# Designing a minibinder against a DUF7768 protein

The target was a DUF7768 domain-containing protein from Eubacteriales, possibly a single domain of it.

Target sequence: MIDLMLKKVLSAQVVYICAPLRDCLDSEVIENQRRAKRYATDVMEFYECKTIAPQPYLPEMLDLDDPRQYGLSLRFREELMGLCTVILVCGEALTPEMQQELLLAIGKGLLIVTQPENAALVHAFLLNRGLSPEVGL

The 79-residue binder began as: MRRLRDYREELRKLMESGDEDGLIDLLKRNFVELIREHFGGGRASSLLSLFIDDDDDDDDDDDDDDDDDVDDLVVIKYR

This is the structural model for those sequences.
């Protein structure tokens, strides 16, 4: 069931997809890349917006195990967020990498939107950092 | 491929010189090329317009891909 308020918020926006890519298990990176591409496609079609998801491409662009290239990837993701107005948190986990993306998005003034399965995780993360929801609870 | 080899050589050179603006530009260009290779269609065209800078055109194509069931999204606005 699509929330009409959410469609109103996202329609015609540019949405940064925040989803798991790397965690402690390298075996899941390919699946996470596939999921991120699917999130981006589904969100674009359901909410009639544009989506940017770097996760399918970052491992082909940079060696994310190299600290310098990982740092460069974060600068690049911040540049992508400059094209966006919304960051959408997808998936059931909030990984350290996703947490760093959320902090970047807050600094860029992006609206944070969550899926039901991660809303509590995101809320707890933001509260631990002294941030509180403003609207839409 | 020739474009990938050129990309990796340029990445190495820019990292050695510390040219961060050049690195970001290179990454943006490579990202666009990878999207074009992976989507091959209207989504790539829509994303390319975000990087071209000018209001050149707004041709949109829809893809009829298989959909996964997507649960309702929950809006939680934070500031």
């Amino acid at each position: 069931m699509i929330d009409l308020m959410l469609k109103k918020v996202l329609s015609a926006q540019v949405v940064y997809i925040c989803a798991p890519l790397r965690d402690c298990l390298d075996s899941e990176v390919i699946e996470n890349q596939r999921r991120a591409k699917r999130y981006a496609t589904d969100v674009m079609e359901f909410y009639e917006c544009k989506t940017i998801a770097p996760q399918p491409y970052l491992p082909e662009m940079l060696d994310l195990d190299d600290p310098r290239q990982y740092g460069l990837s974060l600068r690049f993701r911040e540049e992508l967020m400059g094209l966006c107005t919304v960051i959408l948190v997808c998936g059931e986990a909030l990984t350290p990498e996703m947490q760093q993306e959320l902090l970047l998005a807050i600094g860029k003034g992006l609206l944070i939107v969550t899926q039901p399965e991660n809303a509590a995780l995101v809320h707890a993360f933001l509260l631990n950092r002294g941030l509180s929801p403003e609207v839409g609870l | 491929m020739r474009r990938l080899r050129d990309y990796r050589e340029e990445l190495r050179k820019l990292m050695e010189s510390g040219d961060e603006d050049g690195l970001i530009d290179l990454l943006k260009r490579n990202f666009v090329e990878l999207i074009r290779e992976h989507f091959g269609g209207g989504r790539a065209s829509s994303l390319l317009s975000l990087f071209i800078d000018d209001d050149d055109d707004d041709d949109d194509d829809d893809d009829d891909d298989d959909d996964d069931d997507v649960d309702d999204l929950v809006v939680i606005k934070y500031r």

The site was a largely helical surface including target Tyr57, Met61 and Phe76, with neighboring strands and loops. The binder presented three helices and a tail made of an acidic loop and a short strand. All structures and outcomes here were computed, not measured. Each round made two substitutions in the parent, the best binder so far.

## The central helices and their flanking contacts

Round 1 made F31L and L50I. Binder Phe31 had lain against target Ile52, Pro54, Tyr57, Met61, Phe76 and Leu80, and Leu50 against target Val14, Lys50 and Ile52. Predicted engagement improved, and this design became the parent. Leu31 gave up target Ile52 and Pro54, while Ile50 exchanged target Lys50 for Leu83. The pair may have fitted this hydrophobic surface better.

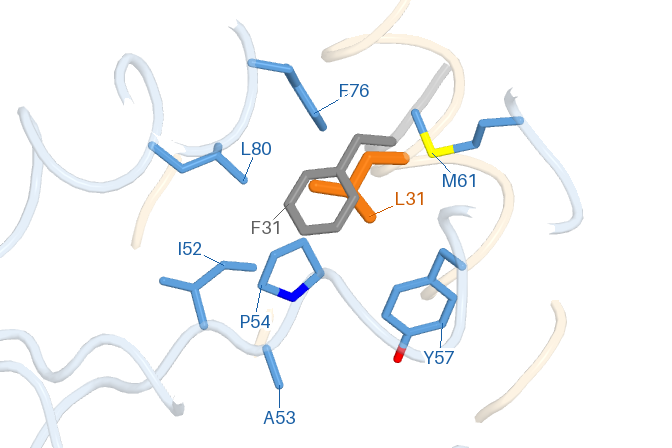
F31L near target Tyr57, Met61 and Phe76, with the old side chain gray, the new one orange and target residues blue. These views use one predicted model apiece and draw its polar contacts as dashes; the text counts only contacts that most of the models share.

Round 2 combined E20L and L27I. Binder Glu20 had formed a salt bridge with target Arg75, and Leu27 had touched target Met61, Leu62, Leu72 and Phe76. The pair greatly reduced predicted binding. Ile27 kept those partners, but Leu20 only grazed the target, so the missing charge pair probably contributed.

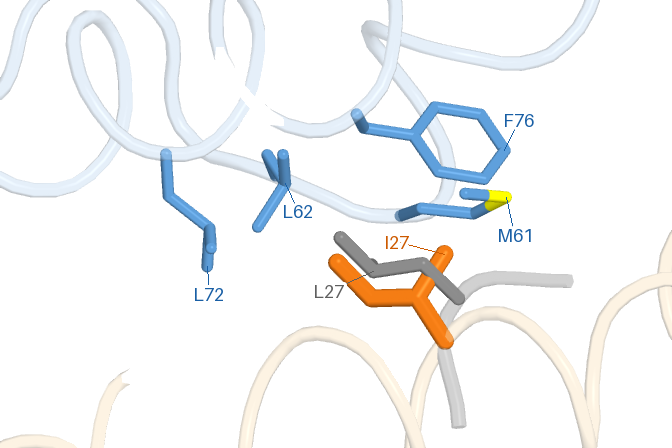
L27I among target Met61, Leu62, Leu72 and Phe76.

Round 3 introduced I35Q and V75W. Binder Ile35 had rested on target Tyr57, while Val75 had touched target Leu111 and Leu137 and paired backbones with Gly136. The computed verdict was unfavorable. Trp75 reached target Leu6, Val9 and Val113 but lost the backbone bond. Gln35 still met the tyrosine, perhaps covering its ring less well.

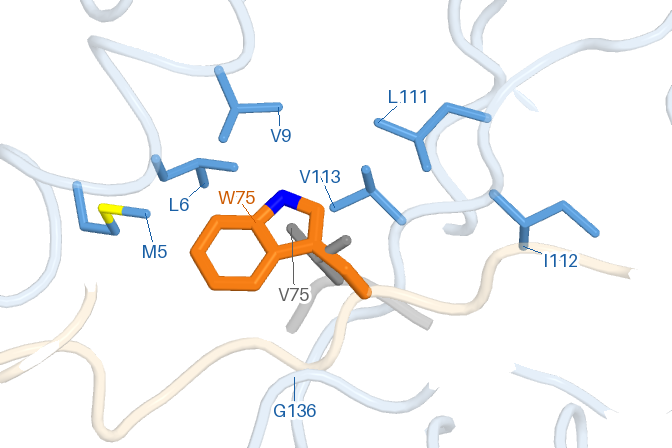
V75W near target Leu6, Val9, Val113 and Gly136.

Round 4 paired F39L with D72E. Binder Phe39 had contacted target Lys37 and Thr41, and Asp72 target Pro116. Predicted engagement fell. Glu72 retained the proline, whereas the smaller Leu39 lost the threonine, possibly loosening this edge.

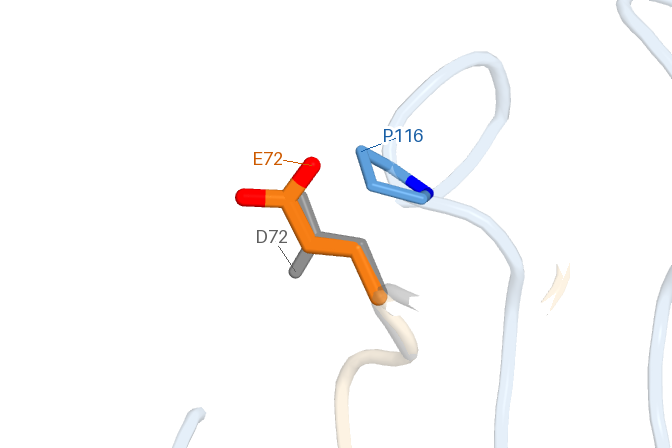
D72E beside target Pro116.

## The Tyr57 patch and the tail

Round 5 tested L31F and K77R. Binder Leu31 had touched target Tyr57, Met61, Phe76 and Leu80, and Lys77 had paired backbones with target Glu134. Modelled binding was essentially unchanged, and the parent was kept. Phe31 regained its broader footprint, and Arg77 added a hydrogen bond to the target Leu137 backbone. This hinted that Ile50 mattered in round 1, although K77R clouded the comparison.

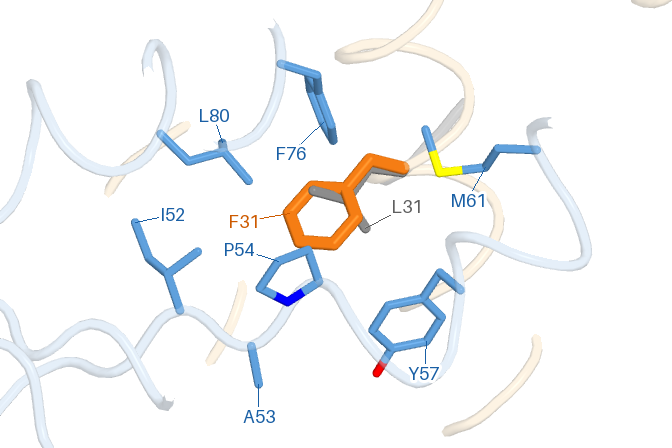
L31F near target Ile52, Pro54, Tyr57 and Phe76.

Round 6 made V70I and V74Y. Binder Val70 had met target Asp42, Val43, Phe46 and Tyr47, while Val74 had touched target Pro116 and paired backbones with Thr114. The predicted verdict was neutral. Ile70 moved to target Tyr39, and Tyr74 kept its partners. Gains and losses along the tail may have cancelled.

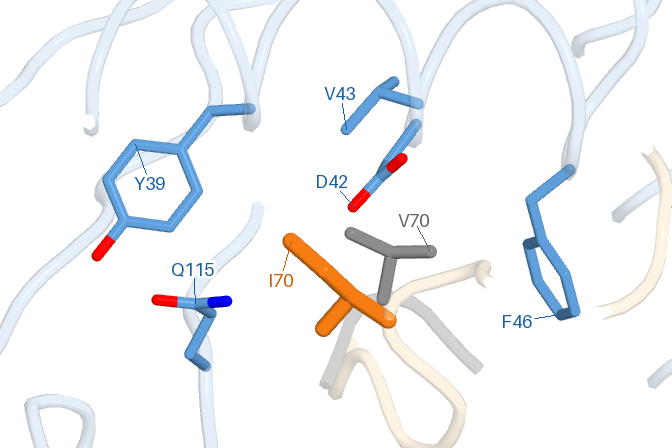
V70I near target Tyr39, Asp42, Val43 and Phe46.

Round 7 brought L34K and R79E. Binder Leu34 had lain against target Tyr57, Glu60 and Met61, while Arg79 had only brushed target Leu131 and Ser132. Predicted engagement was comparable to the parent's. Lys34 lost the methionine but formed a salt bridge with target Glu60, plausibly an even trade. Glu79 remained peripheral.

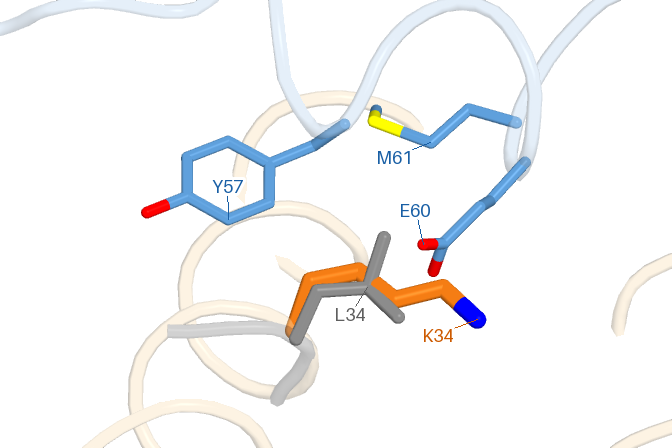
L34K beside target Tyr57, Glu60 and Met61.

Round 8 combined F39Q and V75E. Binder Phe39 had touched target Lys37 and Thr41, and Val75 target Leu111, Gly136 and Leu137. Computed binding stayed about level. The binder shifted position, Gln39 hydrogen-bonded to target Tyr57, and Glu75 made no lasting contact, suggesting that this part of the strand contributed little.

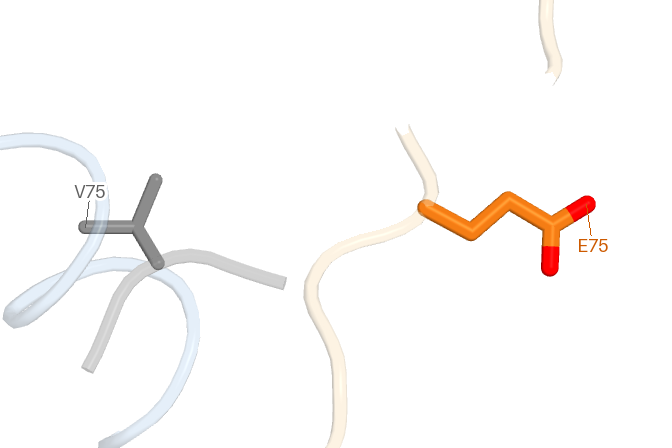
V75E, with the old binder overlaid on the new pose and no target residue close enough to draw.

## Helix 2 and outlying positions

Round 9 introduced L27I and S46D. Binder Leu27 had sat among target Met61, Leu62, Leu72 and Phe76, and Ser46 against target Met44. The modelled verdict was unfavorable. Both replacements kept their partners, but binder Leu31 lost target Leu80, as in round 2. Isoleucine branches close to the backbone and may have disturbed the helix's seating, though L27I was never tested alone.

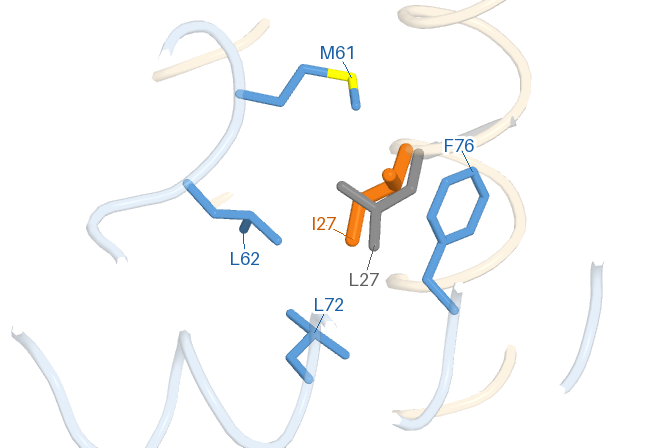
L27I surrounded by target Met61, Leu62, Leu72 and Phe76.

Round 10 paired I35K with R79G. Binder Ile35 had covered target Tyr57, and Arg79 had skimmed target Leu131 and Ser132. Predicted engagement dropped sharply. Lys35 still touched the tyrosine, but nearby binder Leu31 and His38 lost interactions. Since the binder's terminal residue scarcely met the target, a charge at the hydrophobic position 35 seemed the likelier cause.

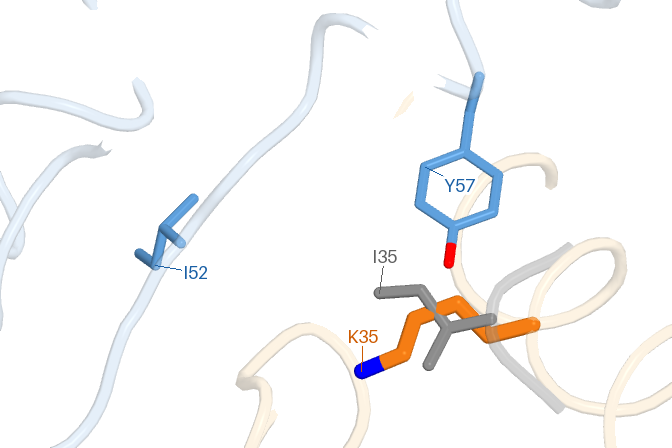
I35K near target Ile52 and Tyr57.

Round 11 tested K28D and L73E. Binder Lys28 had touched target Phe76 and formed a salt bridge with Glu79, while Leu73 had nestled among target Leu6, Tyr47, Leu88, Val113 and Gln115. Predicted binding was far weaker, and the binder could not be placed reliably. Asp28 would face a like charge and Glu73 a mostly nonpolar pocket, so either could have been responsible.

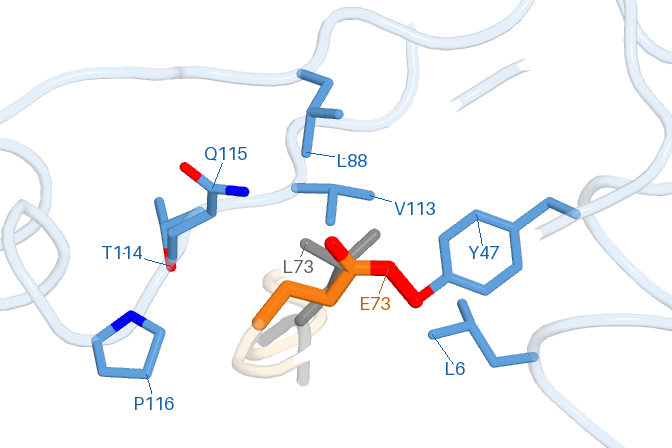
L73E near target Leu6, Tyr47, Leu88 and Val113.

Round 12 made E20D and V74I. Binder Glu20 had paired with target Arg75, and Val74 had met target Thr114 and Pro116. The computed verdict was neutral. Asp20 preserved the salt bridge and Ile74 the backbone pairing. Set beside round 2, this suggested that charge mattered more than length at position 20.

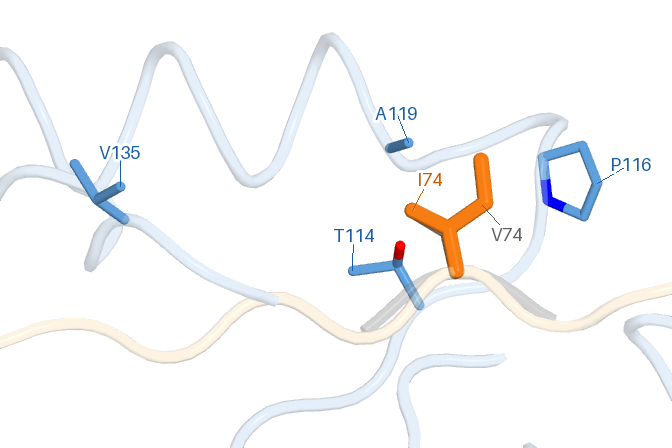
V74I beside target Thr114 and Pro116.

## Helix 1 and the rim of the site

Round 13 combined L11F and H38Q. Binder Leu11 had touched only target Leu62, while His38 had rested on target Tyr57 and hydrogen-bonded to Lys37 and Glu60. Predicted engagement improved, making this the new parent. Gln38 kept the same interactions, and Phe11 extended to target Gln69 and Leu72. The larger ring plausibly buried more surface, although neither substitution was isolated.

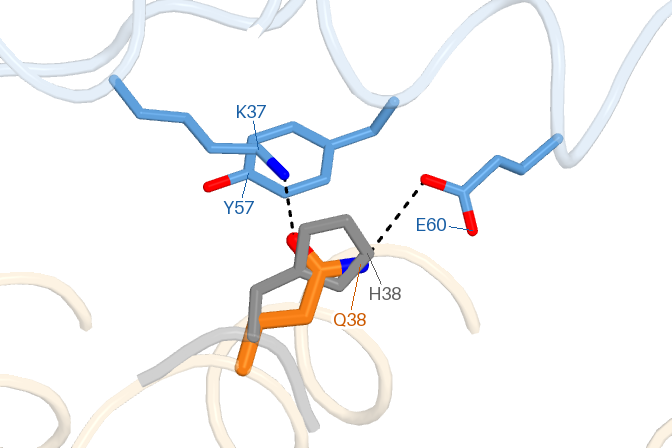
H38Q among target Lys37, Tyr57 and Glu60.

Round 14 introduced Y7F and D71E. Binder Tyr7 had lain against target Met61 and hydrogen-bonded to its backbone, while Asp71 had sat near the like-charged target Asp3. The pair reduced modelled binding. Glu71 moved to target Phe46. Phe7 still touched the methionine but lacked the hydroxyl for the hydrogen bond, a likely cost.

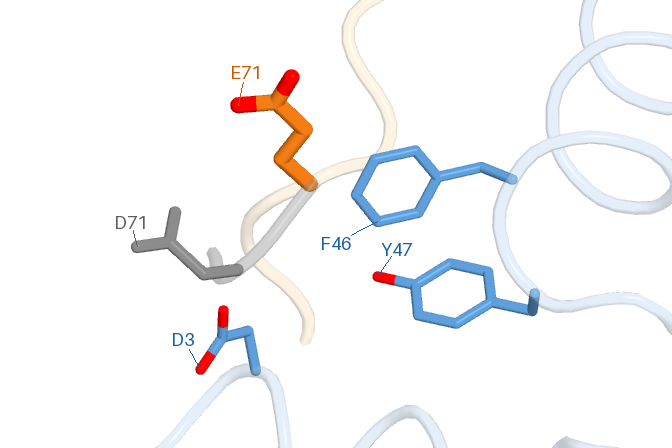
D71E near target Asp3, Phe46 and Tyr47.

Round 15 brought L31F and I35W. Binder Leu31 had contacted target Tyr57, Phe76 and Leu80, and Ile35 the same tyrosine. The predicted verdict was strongly unfavorable. Phe31 spread out again and Trp35 stayed on the tyrosine, but binder Gln38, Phe39 and Arg43 each lost an interaction. Phe31 had been tolerated earlier, so tryptophan's bulk, alone or beside that ring, was the suspected cause.

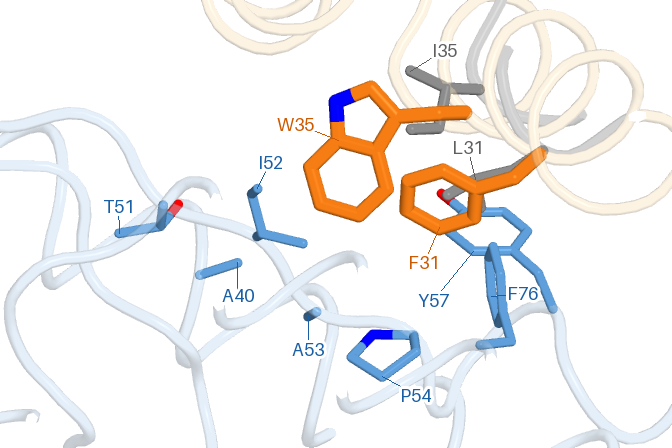
L31F and I35W near target Ile52, Pro54, Tyr57 and Phe76.

Round 16 paired K28Q with F39E. Binder Lys28 had engaged target Phe76 and Glu79, and Phe39 target Lys37 and Thr41. Predicted engagement declined. Glu39 gained a salt bridge to target Lys37 and a hydrogen bond to Tyr57, but Gln28 lost its salt bridge and hardly reached the target. The new interactions apparently failed to compensate.

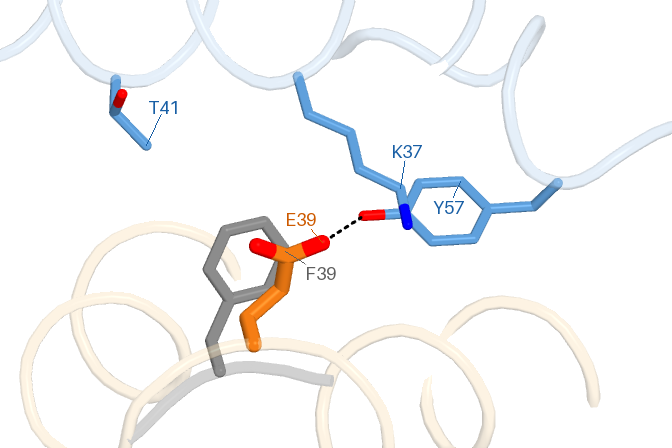
F39E beside target Lys37, Thr41 and Tyr57.

## What the target wants

The best design came from round 13 and carried L11F, F31L, H38Q and L50I. It was predicted to bind far better than the starting design, with a confidently modelled interface.

Final sequence: MRRLRDYREEFRKLMESGDEDGLIDLLKRNLVELIREQFGGGRASSLLSIFIDDDDDDDDDDDDDDDDDVDDLVVIKYR

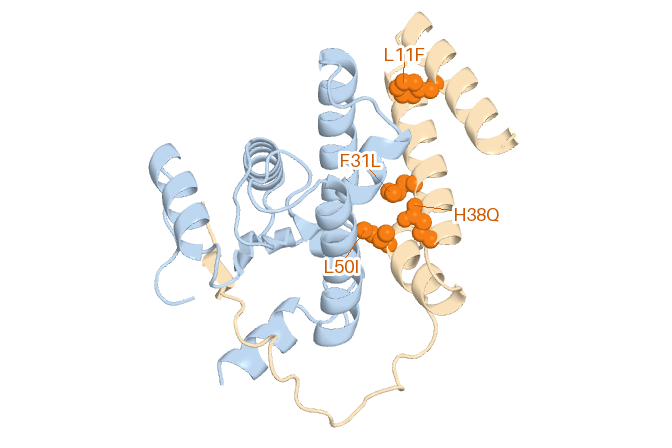
The final complex, with the target pale blue, the binder pale orange and side chains that differ from the start as orange spheres.

Because substitutions came in pairs, single-position preferences remained inferences. The predictions favored a hydrophobic core, with binder Phe11 and Leu27 against target Leu62 and Leu72, leucine or phenylalanine at 31 against target Phe76 and Leu80, Ile35 on target Tyr57, and Ile50 beside target Ile52 and Leu83.

Around that core, they favored an acid at binder position 20 for target Arg75, Lys28 for target Glu79, Tyr7 for the target Met61 backbone, and a hydrogen-bonding residue at 38 for target Lys37 and Glu60. The binder's strand tolerated several changes and held no steady contacts in the final model.

The predictions disfavored designs that removed the binder's charge pairs at 20 or 28, put isoleucine at 27 or an acid at 73, or replaced Ile35 with a polar, charged or bulky residue.